# An antibody Fv against a Porphyromonas somerae glycosyltransferase

The target is a glycosyltransferase family 2 protein from Porphyromonas somerae.

Target sequence, possibly only part of the protein: MVKSTNRMNTTKLLSIIIPAYNVAPYIGKCLDSCLNQDIPHEHYEIIVVDDGSKDDTALVVKQYCNEYPNISYHYQETVAHSSLGVLV

Starting Fv, numbered sequentially along each chain: VH: QVQLVQSGAEVKKPGASVKVSCKASGYDFTSYFMQWVRQAPGQGLEWMGEIFPSSVGGEYTENFKDRVTMTRDTSTSTVYMELSSLRSEDTAVYYCAREYVTPNLYAYFDVWGQGTLVTVSS VL: DIQMTQSPSSLSASVGDRVTITCGASENINNKLNWYQQKPGKAPKLLIYGASNLADGVPSRFSGSGSGTDFTLTISSLQPEDFATYYCQNYDTYPRTFGQGTKVEIK

Folding the sequences together gives this model.
């Protein structure tokens, strides 16, 4: 019996983490390079972490997310304080 | 066909929480940001925040950041918006909407859910 | 936050009238402005994106113009189905913000 074959869930072998801040002119080229791997896209992921960009960085990355399921985007504005369990 | 179907209307008391669901179909759920917009009776549209369904975090407006949590369940293609410490002024229709970004970097909410009325009354 | 101010808040018009709605941003939004139409009991519908681009399936009587902080939605010849509330939306930076809306009613 053949079940869901075109979109098999697979274990990611690699995570590429890209910190980003005001890099709209460059991030597309960076993502193109990350996508051009000898590994099927379902076996790795590309995670863009935006540190509060004010230019078109978010729009560029979102456009890639629309086209490439293995790209994700995380926005963070400011890390005011980190809490490590003991400091509620 | 791309579709967003929201959970049904809710009646809540002040201080309670509400969790509204938005089920997506007809597209790759994890490739598009999901937006939440509310509209109080007779009032305009207010953006609450967004979530990228492949992540656990979201971007929220200052007015909601202490009371809103957006989550998702990728196995059911569903996004959730939970609003806590409800007040009477939270009475509104709550919409989910998909954001589309064009190759030329235009961005807009191209598909909307039907809306969920949340009534907060004592 | 970028505030979006629409004018007027409401207007009455007859079929065939030319209708103009303005939207002012509190700072330059680099033409990253959308217009939505909403009919009672319905979700909003995209009309214009990026200040001046007509969305697919939207009649050509709708047009958008402006730049910087001053934007205009024009309906060249109002039709019965155009009686609705219109919202502008900023998408330049976070948070996304909407104008307060302009209700177009039958005169």

Every structure here is a computed model, and every binding outcome is a prediction drawn from those models rather than a measurement.

## The heavy-chain loops and their neighbors

We begin with heavy-chain F52K+S54G+P103R, which is predicted to be harmless but no improvement. In CDR-H2, Lys52 lies against target Cys65 and Ser72, as Phe52 does, and adds hydrogen bonds to the backbone of Pro69 and Ile71. In CDR-H3, Arg103 forms a salt bridge with target Glu67, while position 54 stays out of steady contact. The extra bonds bring no net gain, so the starting design remains our reference, the best so far.

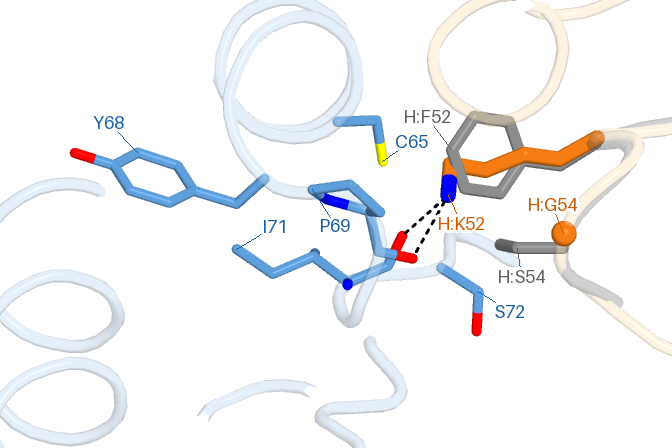
Heavy-chain F52K and S54G near target Pro69, Ile71 and Ser72, with the old binder overlaid on the new pose, old side chains in gray, new ones in orange and target residues in blue. Only one of the repeated predictions is pictured each time, with dashes for its possible hydrogen bonds; a bond that most other predictions lack is treated as absent in the text.

With heavy-chain D28W+F52H+S55H and light-chain K32F, predicted affinity falls sharply. The variant has no reliable pose, so we can only reason from the reference. There, light-chain Lys32 pairs with target Asp56, which phenylalanine cannot do. That is one plausible cause, though histidine may also fit less well than heavy-chain Phe52.

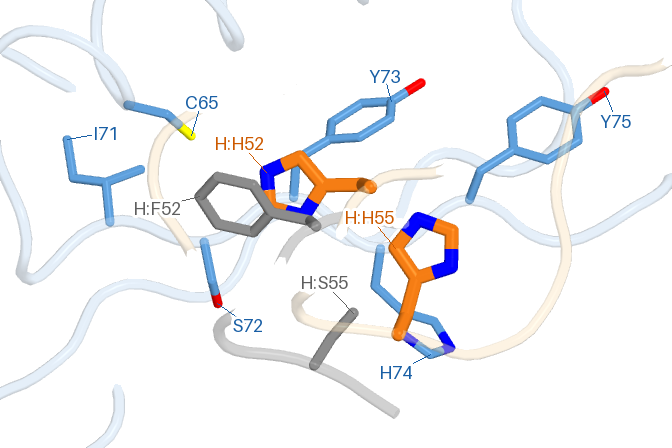
Heavy-chain F52H and S55H near target Cys65, Ser72 and Tyr73.

Heavy-chain F33W+E50Q+S55Q is predicted to be harmful. Trp33 keeps the packing of Phe33 against target Lys62 and Tyr73, and Gln55 reaches target Ser72, but the pose moves. Neutral Gln50 offers Lys62 only a hydrogen bond where Glu50 makes a salt bridge, which suggests that the charge matters.

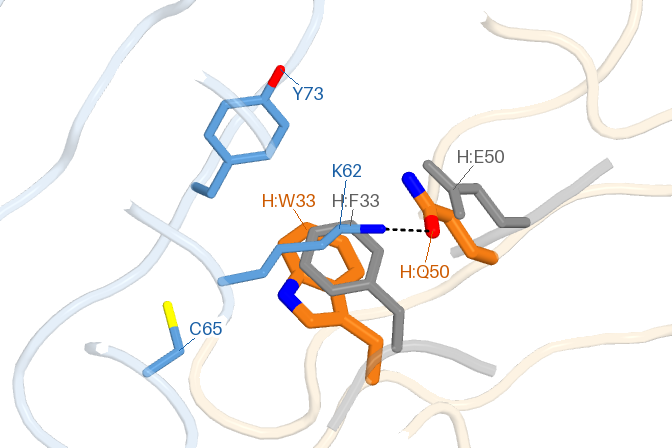
Heavy-chain F33W and E50Q with target Lys62, Cys65 and Tyr73.

For heavy-chain S31P+F33Y+F52Y with light-chain Y94V, the predicted effect is negative. Both new tyrosines hydrogen-bond to the target backbone, Tyr33 at Tyr73 and Tyr52 at Cys65 and Ile71. However, heavy-chain Pro31, which has no amide hydrogen, loses the backbone bond to target Asn66, and light-chain Val94 loses the hydrogen bond to target Lys62. These losses may outweigh the additions.

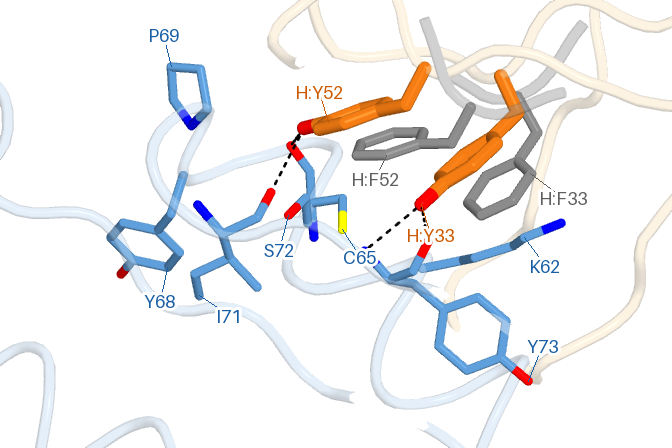
Heavy-chain F52Y and F33Y with target Lys62, Cys65, Ile71 and Tyr73.

## Around the target helix

Heavy-chain D28N+S54D+T102I with light-chain R96Y is predicted to be very harmful, and the binder finds no convincing placement. In the reference, the three heavy-chain positions make little or no contact. Light-chain Arg96 sits near target Lys62, a like charge we might expect to be better removed. The contacts leave this result unexplained.

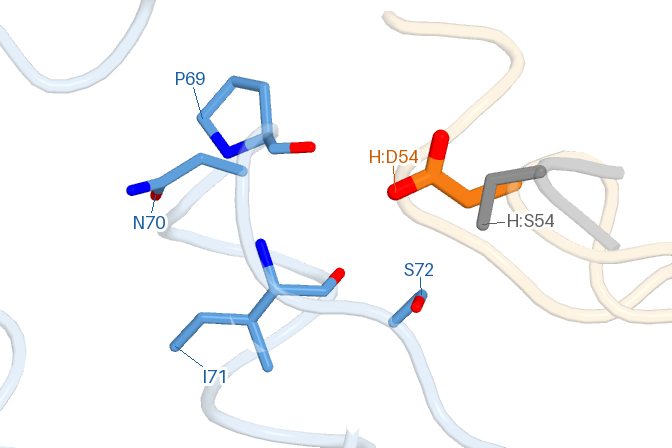
Heavy-chain S54D near target Pro69, Asn70 and Ile71, with the variant laid onto the reference pose.

The single mutation heavy-chain V101G makes predicted affinity fall steeply, again without a dependable pose. Val101, in CDR-H3, rests against Lys62 and Gln63 on the target helix, while its backbone hydrogen-bonds to Asn66. Glycine removes the branched side chain and makes the backbone more flexible, so it probably costs both packing and loop shape.

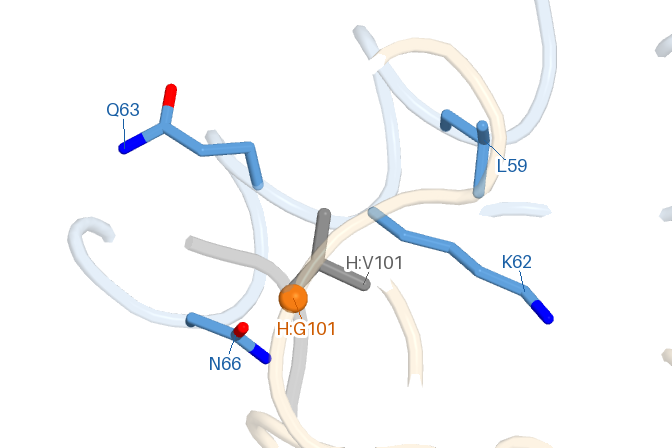
Heavy-chain V101G beside target Lys62, Gln63 and Asn66, with the variant laid onto the reference pose.

## CDR-L3 and the heavy-chain rim

Light-chain Y94R is predicted to be helpful and becomes the reference. Tyr94 hydrogen-bonds to target Lys62 and packs against target Tyr75. Arginine keeps the packing, but trades the hydrogen bond for a positive charge near Lys62. Arginine often lies well against aromatic rings, yet these contacts alone do not account for the gain.

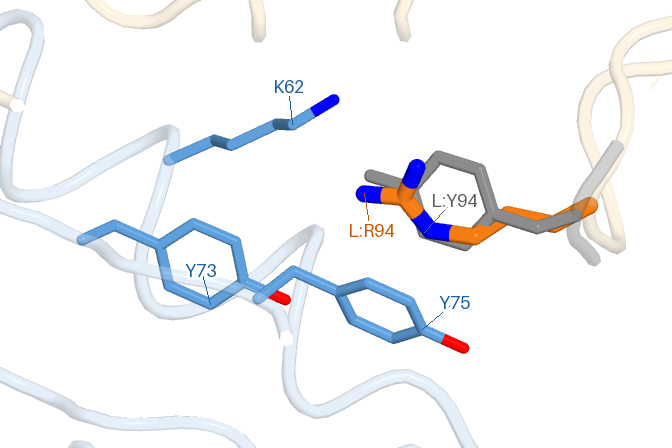
Light-chain Y94R with target Lys62, Tyr73 and Tyr75.

The predicted effect of heavy-chain S31E+F52Y+L105I with light-chain R94G is strongly negative. Light-chain Gly94 no longer holds target Tyr75, heavy-chain Glu59 also leaves that ring, and the pose shifts. On the heavy chain, Tyr52 adds backbone hydrogen bonds and Ile105 keeps its packing, but Glu31 brings an acid against target Glu67. Both that charge and the loss around Tyr75 are suspects.

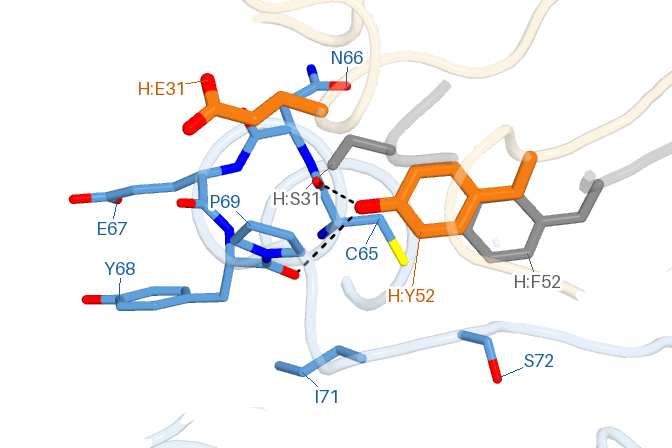
Heavy-chain F52Y and S31E near target Cys65, Asn66, Glu67 and Tyr68.

Heavy-chain P53K+Y100I with light-chain T93G leaves predicted affinity about level. Heavy-chain Lys53 reaches the backbone of target Pro69, where proline has no steady contact, and the pose adjusts. Heavy-chain Ile100 only grazes target Asn66, like the tyrosine it replaces, and light-chain position 93 stays clear. We keep the reference.

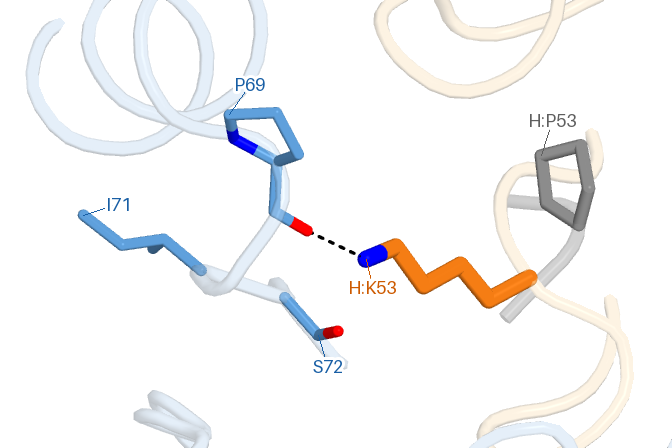
Heavy-chain P53K with target Pro69, Ile71 and Ser72.

## The end of the target helix and the surrounding loops

Predicted affinity rises with heavy-chain T30N+S31R+P103K, which we carry forward. Arg31, in CDR-H1, stays on target Asn66, now bonding to its backbone through the side chain, and extends to Pro69. Lys103 makes a salt bridge with target Glu67, which proline only brushes, while Asn30 makes no steady contact. Positive charge plausibly suits this acidic end of the helix. Still, no mutation can take sole credit, and the similar bridge from Arg103 came with no net gain.

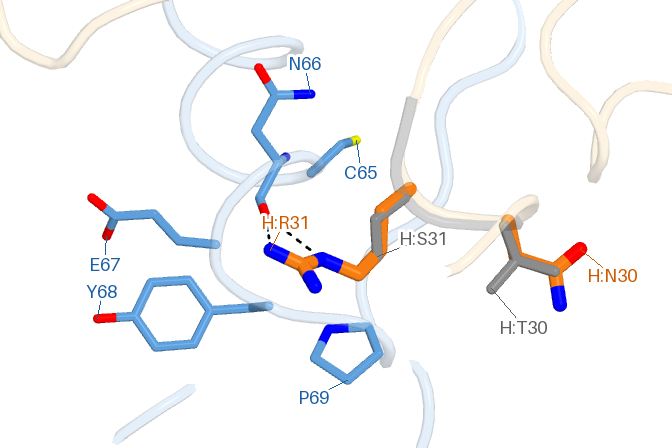
Heavy-chain S31R and T30N near target Asn66, Glu67 and Pro69.

Heavy-chain R31H on its own is predicted to be harmful. Histidine still hydrogen-bonds to target Asn66, packs on Pro69 and even touches Glu67, although heavy-chain Ser55 loses its bond to the backbone of target Tyr73. With local contacts so similar, arginine's advantage may lie in its reach or its steady positive charge.

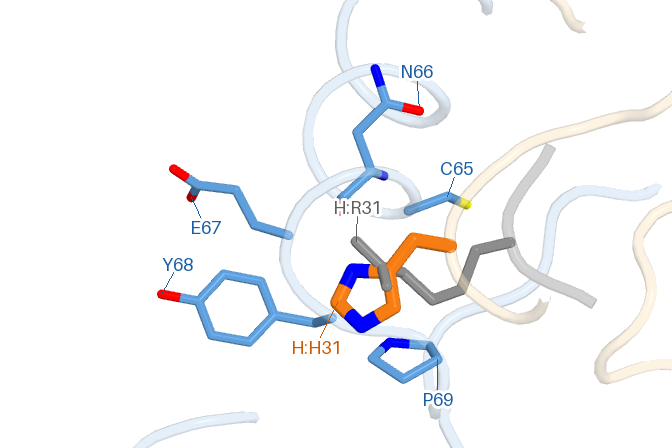
Heavy-chain R31H with target Asn66, Glu67 and Pro69.

Light-chain T93G, now tested alone, is predicted to be harmless. Neither residue touches the target consistently, which fits the unchanged outcome despite small adjustments around target Lys62. Threonine stays in the reference.

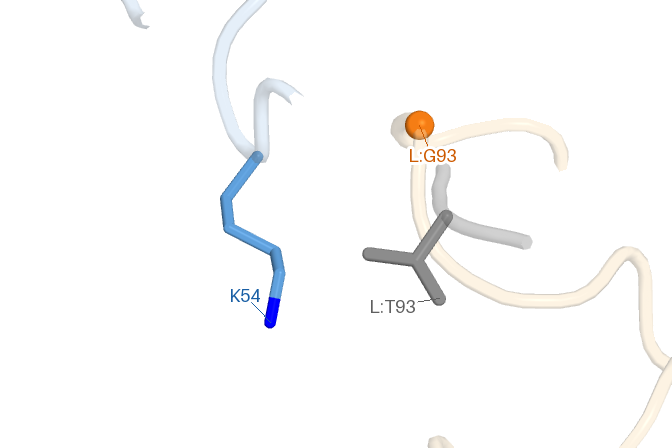
Light-chain T93G near target Lys54.

Heavy-chain R31K+F33Y+V101A brings a large fall in predicted affinity, although most contacts survive. Lys31 keeps the backbone pairing with target Asn66 but lacks arginine's side-chain bond. Tyr33 again reaches the backbone of target Tyr73, and Ala101 still touches target Lys62 and Gln63. Given the glycine result, a smaller side chain at 101 may fill the space too poorly, but the mutations cannot be separated.

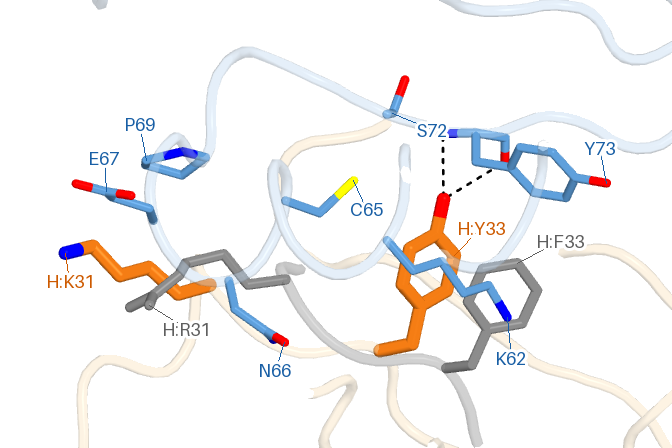
Heavy-chain R31K and F33Y with target Lys62, Asn66, Pro69 and Tyr73.

## From target Lys62 to the neighboring strand

Heavy-chain E99S with light-chain R94K+R96Y is predicted to be severely harmful. Heavy-chain Ser99 gives up the salt bridge to target Lys62. Light-chain Lys94 remains near that like charge while losing the packing on target Tyr75. Light-chain Tyr96 replaces an apparent repulsion with a hydrogen bond to Lys62, but this seemingly cannot make up for the losses.

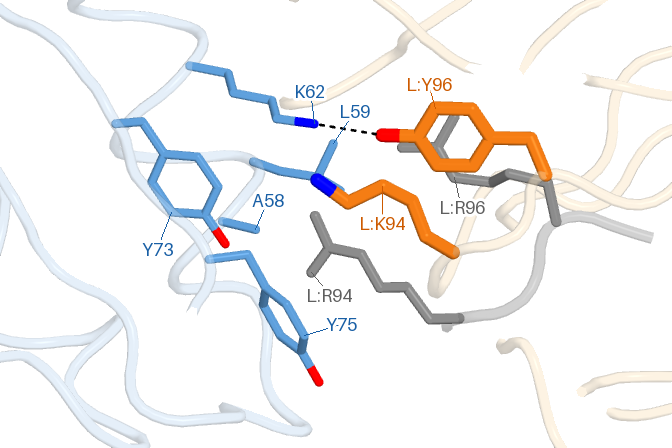
Light-chain R94K and R96Y with target Lys62, Tyr73 and Tyr75.

For heavy-chain P53K+S55R+Y100I with light-chain P95S, the predicted effect is positive, and this variant becomes the reference. Heavy-chain Lys53 hydrogen-bonds to the backbone of target Pro69 and Ile71 and lies against Ser72. Heavy-chain Arg55 gives up serine's bond to target Tyr73 and only skims Glu45. Heavy-chain Ile100 and light-chain Ser95 make little or no contact.

Elsewhere, heavy-chain Ser54 bonds to target His74, heavy-chain Val101 reaches target Leu59, and light-chain Thr93 meets target Lys54. Light-chain Arg94 is also no longer close to target Lys62. P53K and Y100I appeared earlier without a net benefit, so the gain may depend on their new company.

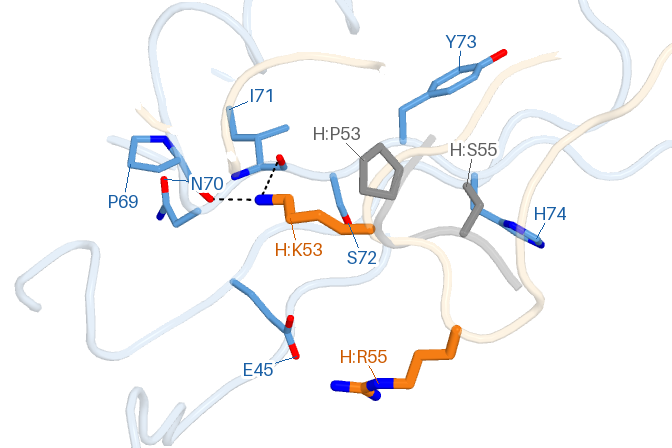
Heavy-chain P53K and S55R near target Glu45, Pro69, Ile71 and Ser72.

## The whole interface

That variant is the best overall, with a confidently modeled interface and predicted binding far better than at the start. It carries heavy-chain T30N+S31R+P53K+S55R+Y100I+P103K and light-chain Y94R+P95S.

Final design: VH: QVQLVQSGAEVKKPGASVKVSCKASGYDFNRYFMQWVRQAPGQGLEWMGEIFKSRVGGEYTENFKDRVTMTRDTSTSTVYMELSSLRSEDTAVYYCAREIVTKNLYAYFDVWGQGTLVTVSS VL: DIQMTQSPSSLSASVGDRVTITCGASENINNKLNWYQQKPGKAPKLLIYGASNLADGVPSRFSGSGSGTDFTLTISSLQPEDFATYYCQNYDTRSRTFGQGTKVEIK

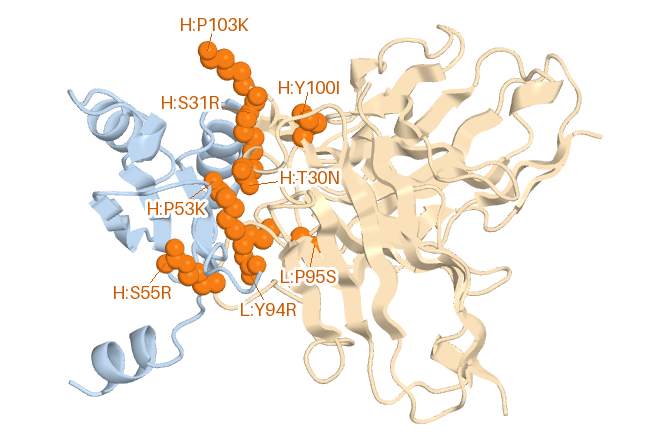
The final complex, with the target in pale blue, the binder in pale orange and side chains that differ from the start as orange spheres.

So what does this target want? Along its helix, the predictions favor hydrophobic packing from heavy-chain Val101 and Leu105 and light-chain Tyr91, with the valine directly supported by a single mutation. They favor acids at heavy-chain 50 and 99 for target Lys62, and keeping light-chain Lys32 opposite target Asp56, although that evidence comes from combined mutations.

Arginine is favored at heavy-chain 31, against target Asn66 and Pro69, and at light-chain 94, which in the final model packs on target Ala58, Tyr73 and Tyr75 and hydrogen-bonds to Tyr75. Heavy-chain Phe33 and Phe52 supply aromatic packing, and Lys53 reaches the target backbone. The salt bridge from heavy-chain Lys103 is less certain, since it does not persist in the final model.

The predictions argue against shrinking heavy-chain Val101, neutralizing the partners of target Lys62, or replacing either of those arginines. They also give no support to removing light-chain Arg96 just because it sits near a like charge, or to adding hydrogen bonds at the expense of existing packing and salt bridges.